# Minibinder substitutions against a ricin B lectin domain-containing protein

The target was a ricin B lectin domain-containing protein from Streptomycetaceae.

Target sequence: MTDSVGGSPADRAVTDGRYRIRNVGSGLLLEVAEASRRSGARIRLGTDDGSDAQLWQLVAVHPGGALFHVENAGSGKRLDVTGASPEDGVPIQQWSANAFGAQEWLLEAHVDAPETYTVTSFISGKPLTAPEAPDGVVQQWEDVDSPTQWWRFERQG

Starting binder: MAYKSYKLKDLYTVTLDTENKLAVINFFNGPPNFSKEERKFSREIRKEAMKKGYKILMYLDPKYAPKFPGEPIKITEEELLEILK

The two are predicted to dock like this:
């Protein structure tokens, strides 16, 4: 079962689907820490291990809408800004589905690297950002146009 | 009663209903291809609109977006910023 490469850019755009999400700066994958199934578990970066903790489902919030829920395949929980906070450095977590708005994400393609995206919280306007420390957690931070804030979506099967 | 609409290149429109505090953003051709400055501006417009009480609706496919009666008044970036000030 192979998808044909279409002739239009829309056929290659990131849309609803299953992905591994790779940080450009580190080459590491977005994952739920410790493969946890709990709400509140932190999100970190890890080397490829084939686990469902590194596999994410993008689901449009509304038909034709620009916002996505980002759901972990291992836990069924959503990428979530802790406490719906607007601040820099706030950890990203997974949380059970809710309507509070901290679980809505906008993908913005980088003009100079079309397969590269920022993943921006709708409520805070801040992109998903890799930690500086190797054992740190993924957070939100003001856009500093850094590879720590750039992501590739590797479609899975 | 007129709705006001700002367009950035071929990237998106922002249409404002200032009376009902509704802002509809339509992107063209999938996720927007933004420069750093365009991302910053887009996020700031949303932030300022939310501060002024606007409900923000965002679409990749405008056929799903709410329809406005009549033709919107086209506005400049400066006019958009003044409305949201």
């Amino acid at each position: 079962m192979t998808d044909s490469v279409g002739g239009s850019p829309a056929d290659r755009a990131v849309t609803d689907g299953r992905y591994r999400i790779r940080n450009v700066g580190s080459g590491l994958l977005l994952e739920v820490a410790e493969a946890s199934r709990r709400s509140g578990a932190r999100i970190r970066l890890g080397t490829d291990d084939g686990s469902d903790a590194q596999l994410w489902q993008l689901v449009a919030v509304h038909p034709g809408g620009a916002l996505f829920h980002v759901e972990n395949a291992g836990s069924g929980k959503r990428l979530d800004v802790t406490g719906a906070s607007p601040e820099d450095g706030v950890p990203i977590q997974q949380w059970s589905a809710n309507a509070f708005g901290a679980q809505e994400w906008l993908l913005e393609a980088h003009v100079d690297a079309p397969e590269t995206y920022t993943v921006t919280s709708f409520i805070s306007g801040k992109p998903l950002t890799a930690p500086e420390a190797p054992d740190g957690v993924v957070q939100q931070w003001e856009d500093v146009d850094s590879p720590t804030q750039w992501w590739r979506f590797e479609r899975q099967g | 009663m007129a709705y006001k609409s700002y367009k950035l290149k071929d990237l998106y429109t922002v249409t404002l209903d200032t009376e009902n505090k509704l802002a509809v953003i339509n992107f063209f051709n999938g996720p927007p291809n933004f420069s750093k400055e365009e991302r910053k501006f887009s996020r700031e417009i949303r932030k300022e609109a939310m501060k002024k009480g606007y409900k923000i609706l965002m679409y990749l496919d405008p056929k799903y977006a709410p329809k406005f009666p009549g033709e919107p008044i086209k506005i400049t970036e400066e006019e958009l910023l003044e409305i949201l000030k």

All structures here were computer models of the binder with its target, and all binding outcomes were predicted from them rather than measured.

## Design 1: F27H

Binder Phe27, in the third strand, rested against target Ala66. Replacing it with histidine was predicted to diminish binding, so the starting design remained the running best. His27 only grazed Ala66, and contacts from binder Arg39 to target Glu108 and from binder Met58 to target Leu67 also weakened. The smaller, more polar ring was probably a poorer partner for alanine's methyl group.

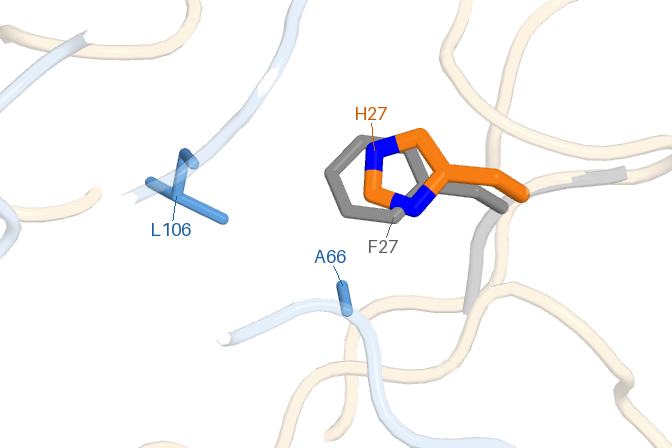
F27H near target Ala66 and Leu106, with the old side chain in gray, the new one in orange and target residues in blue. Here and below, any dashes link polar atoms that lie close in one sampled model; the text goes by what most predictions agree on, which may be fewer bonds.

## Design 2: F27M + L60V + D61Y

Along with Phe27, this design changed binder loop residues Leu60 and Asp61. Both made backbone hydrogen bonds to target Gly64, and Leu60 also lay against target Ala66 and Phe68. The result was a large predicted loss. The binder could not be placed reliably, so there were no new contacts to read. Shortening Leu60 while removing the Phe27 ring may have thinned the nonpolar cover over Ala66.

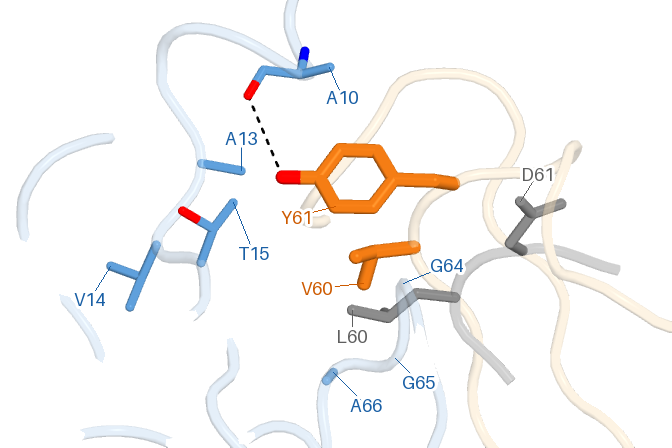
L60V and D61Y beside target Gly64, Gly65 and Ala66.

## Design 3: M50I + I56L + D61Y

Binder Met50, in the first helix, brushed target Phe122 and Ile123. Ile56, in the fourth strand, leaned on Phe122, and Asp61 made its backbone bond to target Gly64. Together, the substitutions were predicted to diminish binding sharply, and the binder's position became uncertain. Reshaping the side chains around Phe122 might explain this, but D61Y was shared with design 2 and was also a suspect.

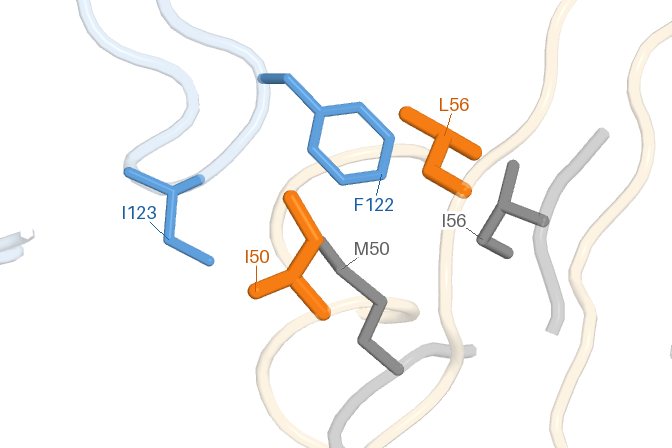
M50I and I56L next to target Phe122 and Ile123.

## Design 4: P32E + K36I + R43M

Binder Pro32 made a backbone hydrogen bond to target Ala109, and Lys36 touched target Asp145. Binder Arg43 formed salt bridges with target Glu108 and Asp143 and hydrogen bonds with Thr118 and Thr120. A large predicted loss followed, with no dependable model of the complex. Methionine cannot reproduce arginine's polar network, and the combination removed positive charge and added negative charge beside an acidic patch. That was a plausible cause, though no substitution was isolated.

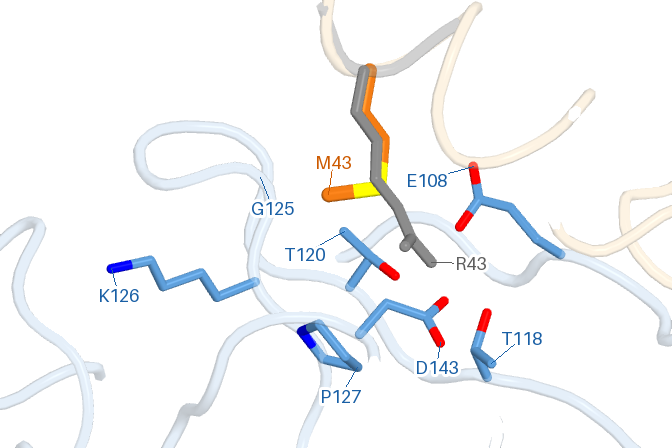
R43M, overlaid on the earlier design's pose, among target Glu108, Thr118, Thr120 and Asp143.

## Design 5: F68Y

The binder's own Phe68 sat in a loop with no consistent contact to the target. Tyrosine left predicted binding essentially unchanged and was not kept. Tyr68 also stayed clear of the target, so its added hydroxyl presumably had nothing there to engage.

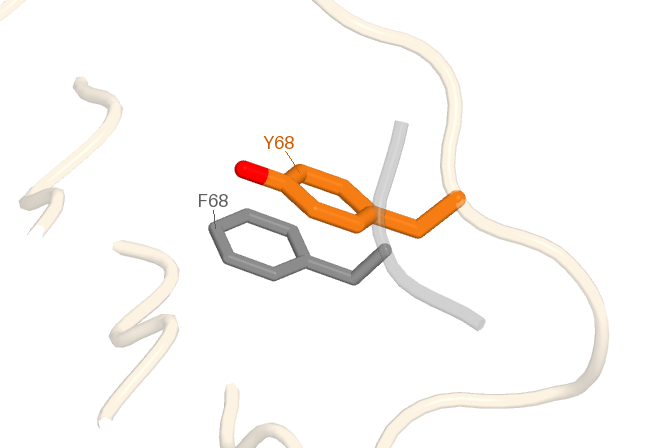
F68Y on the binder, with no target residue near enough to draw.

## Design 6: P32A + R46H + L60F

Binder Pro32 bonded through its backbone to target Ala109, while helical Arg46 skimmed target Leu106, Glu108, Thr120 and Phe122. Binder Leu60 met target Gly64, Ala66 and Phe68. This combination was predicted to diminish binding greatly, and it gave no trustworthy docking arrangement. Alanine may have loosened the proline loop, histidine may have lacked arginine's reach and charge, or phenylalanine may have crowded the site.

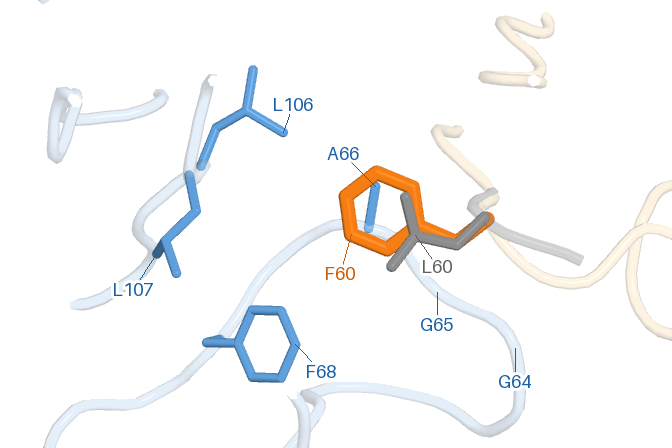
L60F, superimposed on the earlier design's pose, near target Gly64, Ala66 and Phe68.

## Design 7: R39M + I56L + M58Y

Binder Arg39 formed salt bridges with target Asp143 and Asp145, and Ile56 touched target Phe122. Binder Met58 lay against target Leu67, Leu106 and Phe122, with a backbone bond to Ala66. The predicted loss was again large, and the binding geometry was unresolved. Removing Arg39's charge or forcing a rigid ring into methionine's space could each have contributed, as could I56L, which also appeared in design 3.

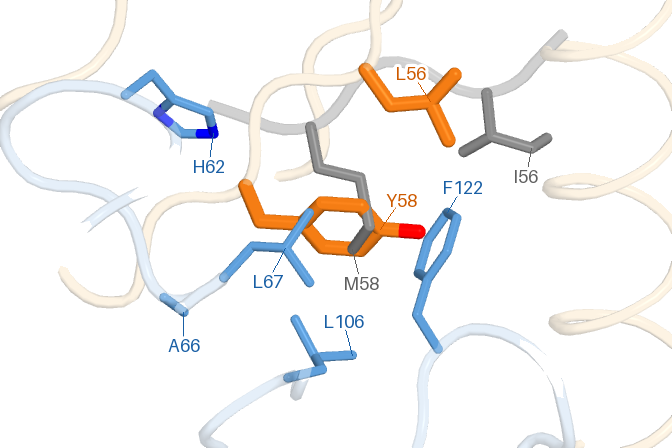
M58Y and I56L facing target Leu67, Leu106 and Phe122.

## Design 8: N33I

Binder Asn33, in the loop before the first helix, made only glancing contact with target Ala109, His110 and Val111. Isoleucine was predicted to boost binding, and this design became the running best. Ile33 settled against Ala109 and Val111. A branched hydrocarbon likely suited those small nonpolar side chains better than a polar amide did.

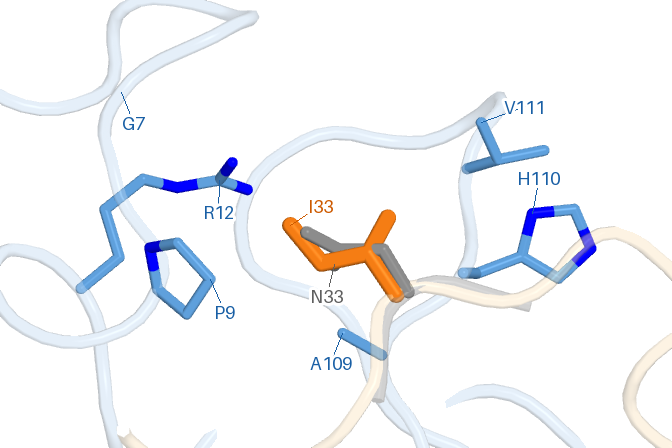
N33I beside target Ala109, His110 and Val111.

## Design 9: F34H

In the N33I background, binder Phe34 lay against target Glu108 and made backbone hydrogen bonds to Ala109 and Val111. Histidine here produced a large predicted loss. His34 kept the backbone bonds and formed a hydrogen bond to Glu108, but binder Arg46 lost the salt bridge it had made with that glutamate in the running best. The new bond apparently did not repay the lost packing and charge pairing.

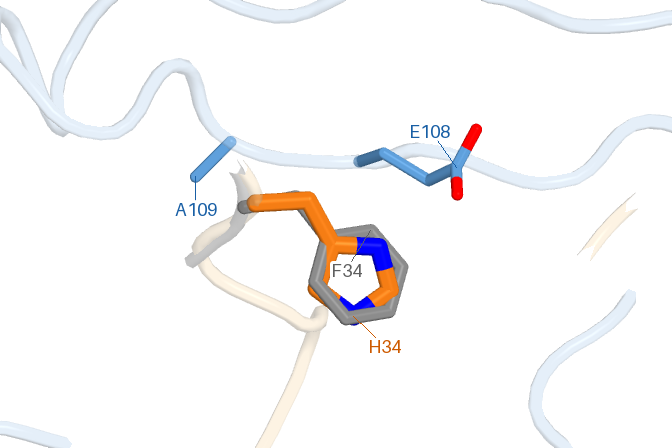
F34H next to target Glu108 and Ala109.

## Design 10: F34L + Y59L + Y64Q

Binder Phe34 contacted target Glu108, Ala109 and Val111, Tyr59 rested on target His62, and Tyr64 covered target Pro63 and Gly64. Replacing these aromatics was predicted to diminish binding substantially.

Leu34 kept its backbone bonds but no longer packed against Glu108. Leu59 slipped off His62, and Gln64 retained only Pro63. Binder Arg46 lost its salt bridge and Leu60 left target Phe68, although binder Lys36 reached target Val144 and binder Leu57 reached His62. The combined loss of broad ring surfaces probably outweighed those additions.

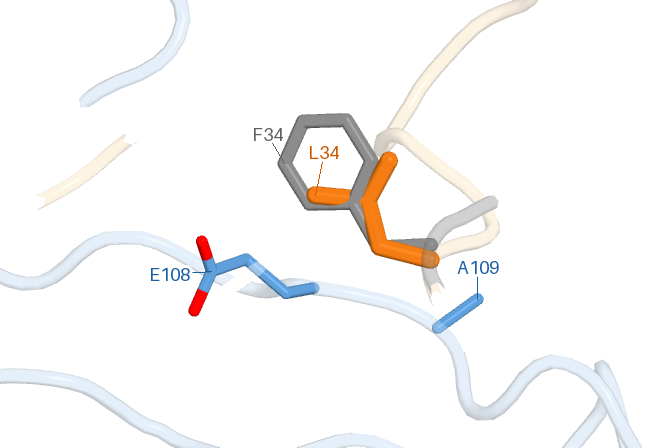
F34L near target Glu108 and Ala109.

## Design 11: I33L + F34L + L60Q

Binder Ile33 touched target Ala109 and Val111, Phe34 lay on target Glu108, and Leu60 met target Ala66 and Phe68. The substitutions brought no clear predicted change, and the N33I design stayed the running best.

Leu33 preserved isoleucine's contacts, while Leu34 kept only its backbone bond to Ala109. Gln60 held the backbone bond to target Gly64 and lay along Gly65 and Ala66. Added packing from binder Lys36 to target Val144 and from binder Asp61 to target Gly64 may have compensated. Since F34L was tolerated here, the loss in design 10 may have depended on the tyrosine replacements.

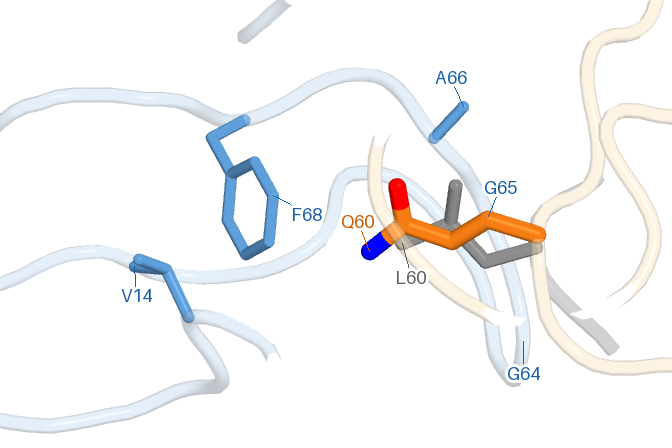
L60Q near target Gly64, Gly65, Ala66 and Phe68.

## Design 12: L8I + P31E + E48R

Binder Pro31 sat against target Ala13, Leu107 and Tyr117, whereas Leu8 and Glu48 made no lasting contact with the target. The outcome was a predicted gain, and all three substitutions joined N33I in the running best.

Glu31 gave up Leu107 but still touched Ala13 and Tyr117, and it added a hydrogen bond to the tyrosine. Binder Pro32 also picked up target Leu106. Ile8 and Arg48 remained off the interface. The hydrogen bond was the most visible explanation, but effects of the other substitutions on the fold or overall charge could not be excluded.

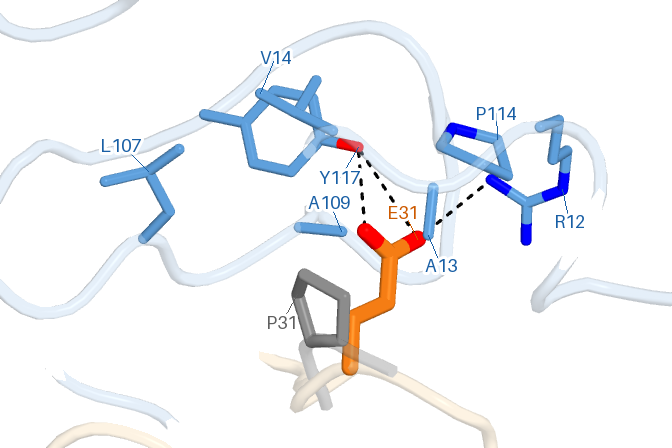
P31E among target Ala13, Leu107 and Tyr117.

## Design 13: N29L + E31K + Y64D

Binder Asn29 lightly brushed target Pro9 and Ala10, Glu31 met target Ala13 and Tyr117, and Tyr64 covered target Pro63 and Gly64. Changing them gave a predicted loss, and design 12 remained the running best.

Leu29 found no stable partner. Lys31 left Ala13 for Ala109 and hydrogen bonded to Tyr117 and the backbone of target Pro114. Asp64 lost Pro63, and binder Asp61 lost its backbone bond to target Gly64, though binder Leu60 gained target Gly65. Because position 31 stayed well connected, the weaker grip around target Pro63 and Gly64 seemed the likelier cause.

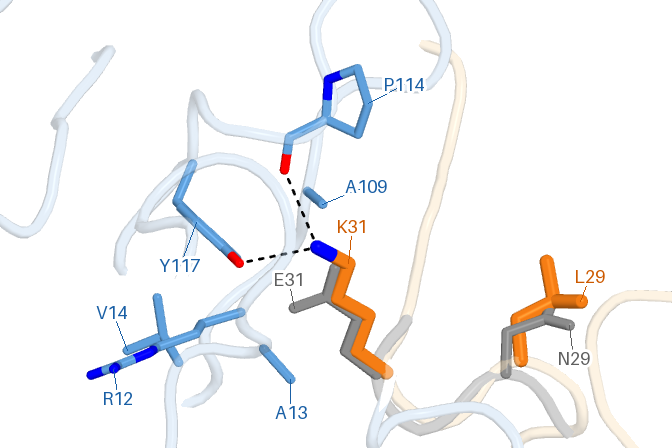
E31K and N29L near target Ala13, Ala109, Pro114 and Tyr117.

## Design 14: R39D + L57A + L60I

Binder Arg39 paired with target Asp143 and Asp145, Leu57 grazed target His62, and Leu60 touched target Ala66 and Phe68. These substitutions were predicted to diminish binding severely and were discarded. No reliable placement emerged. Repulsion between Asp39 and the target's aspartates was the obvious candidate, although the other changes could have contributed.

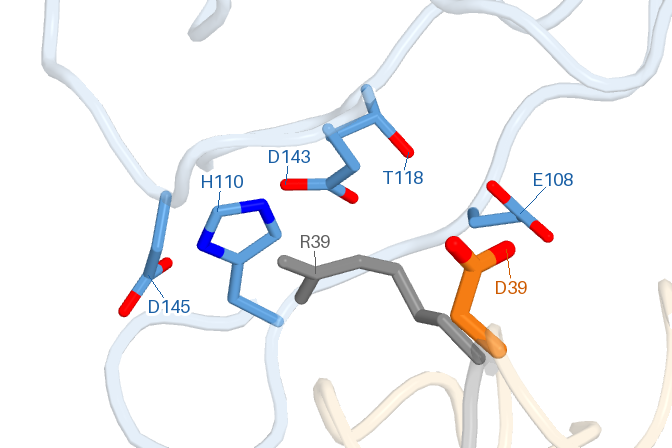
R39D, mapped onto the earlier design's pose, near target Glu108, Asp143 and Asp145.

## Design 15: Y64W

Binder Tyr64 lay across target Pro63 and Gly64. With tryptophan, predicted binding held about level, so tyrosine stayed. Trp64 made the same contacts, suggesting that either ring could cover this small surface and that extra bulk added little.

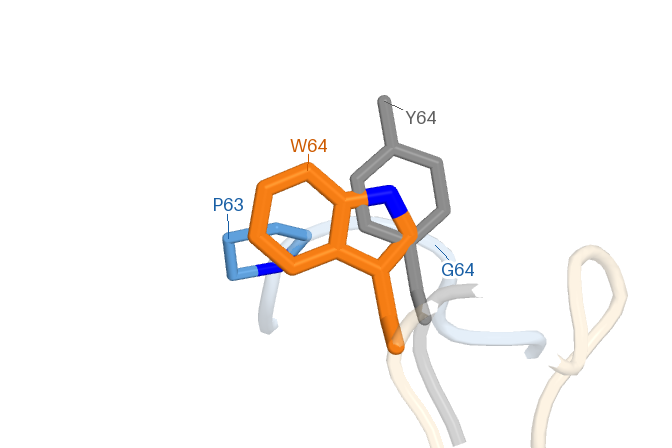
Y64W against target Pro63 and Gly64.

## The final design and what the predictions favored

The best overall was design 12, carrying L8I + P31E + N33I + E48R. It showed a large predicted gain over the start and a confidently modelled interface.

Final binder: MAYKSYKIKDLYTVTLDTENKLAVINFFNGEPIFSKEERKFSREIRKRAMKKGYKILMYLDPKYAPKFPGEPIKITEEELLEILK

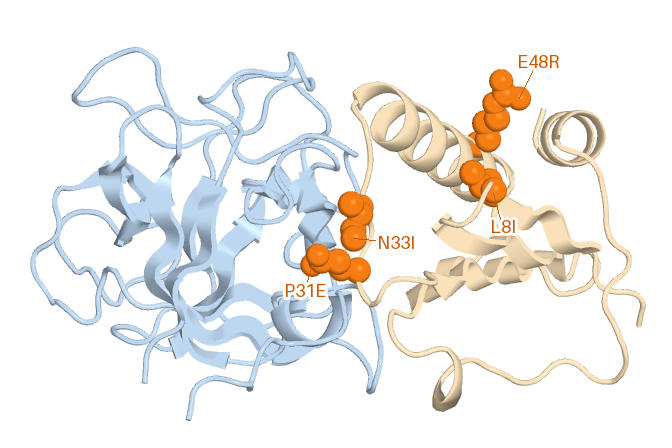
The final complex, with the target in pale blue, the binder in pale orange and side chains that differ from the start as orange spheres.

The predictions favored a positively charged helix face against target Glu108, Asp143 and Asp145, supplied by binder Arg39, Arg43 and Arg46, with Lys36 alongside. Every design that replaced one of those arginines suffered a large predicted loss, though always with other substitutions present.

In the preceding binder loop, Pro32 and Phe34 made backbone bonds to the target's Ala109 to Val111 stretch. A branched nonpolar residue at position 33 was the only improvement shown in isolation. Position 31 accommodated a long polar side chain that could hydrogen bond to target Tyr117. Position 34 favored phenylalanine, with leucine tolerated in one combination.

The rest of the interface combined nonpolar packing with backbone pairing. Binder Met50, Ile56 and Met58 surrounded target Phe122, Phe27 and Leu60 covered target Ala66, and the backbones of Met58, Leu60 and Asp61 bonded to target Ala66 or Gly64. Position 60 accepted glutamine in one design, while position 64 did best with an aromatic ring over target Pro63.

The predictions argued most directly against histidine at binder positions 27 and 34. With less certainty, they also disfavored removing or reversing the helix's positive charges, reshaping the side chains around target Phe122, placing tyrosine at binder position 61, and using a small polar residue at binder position 64.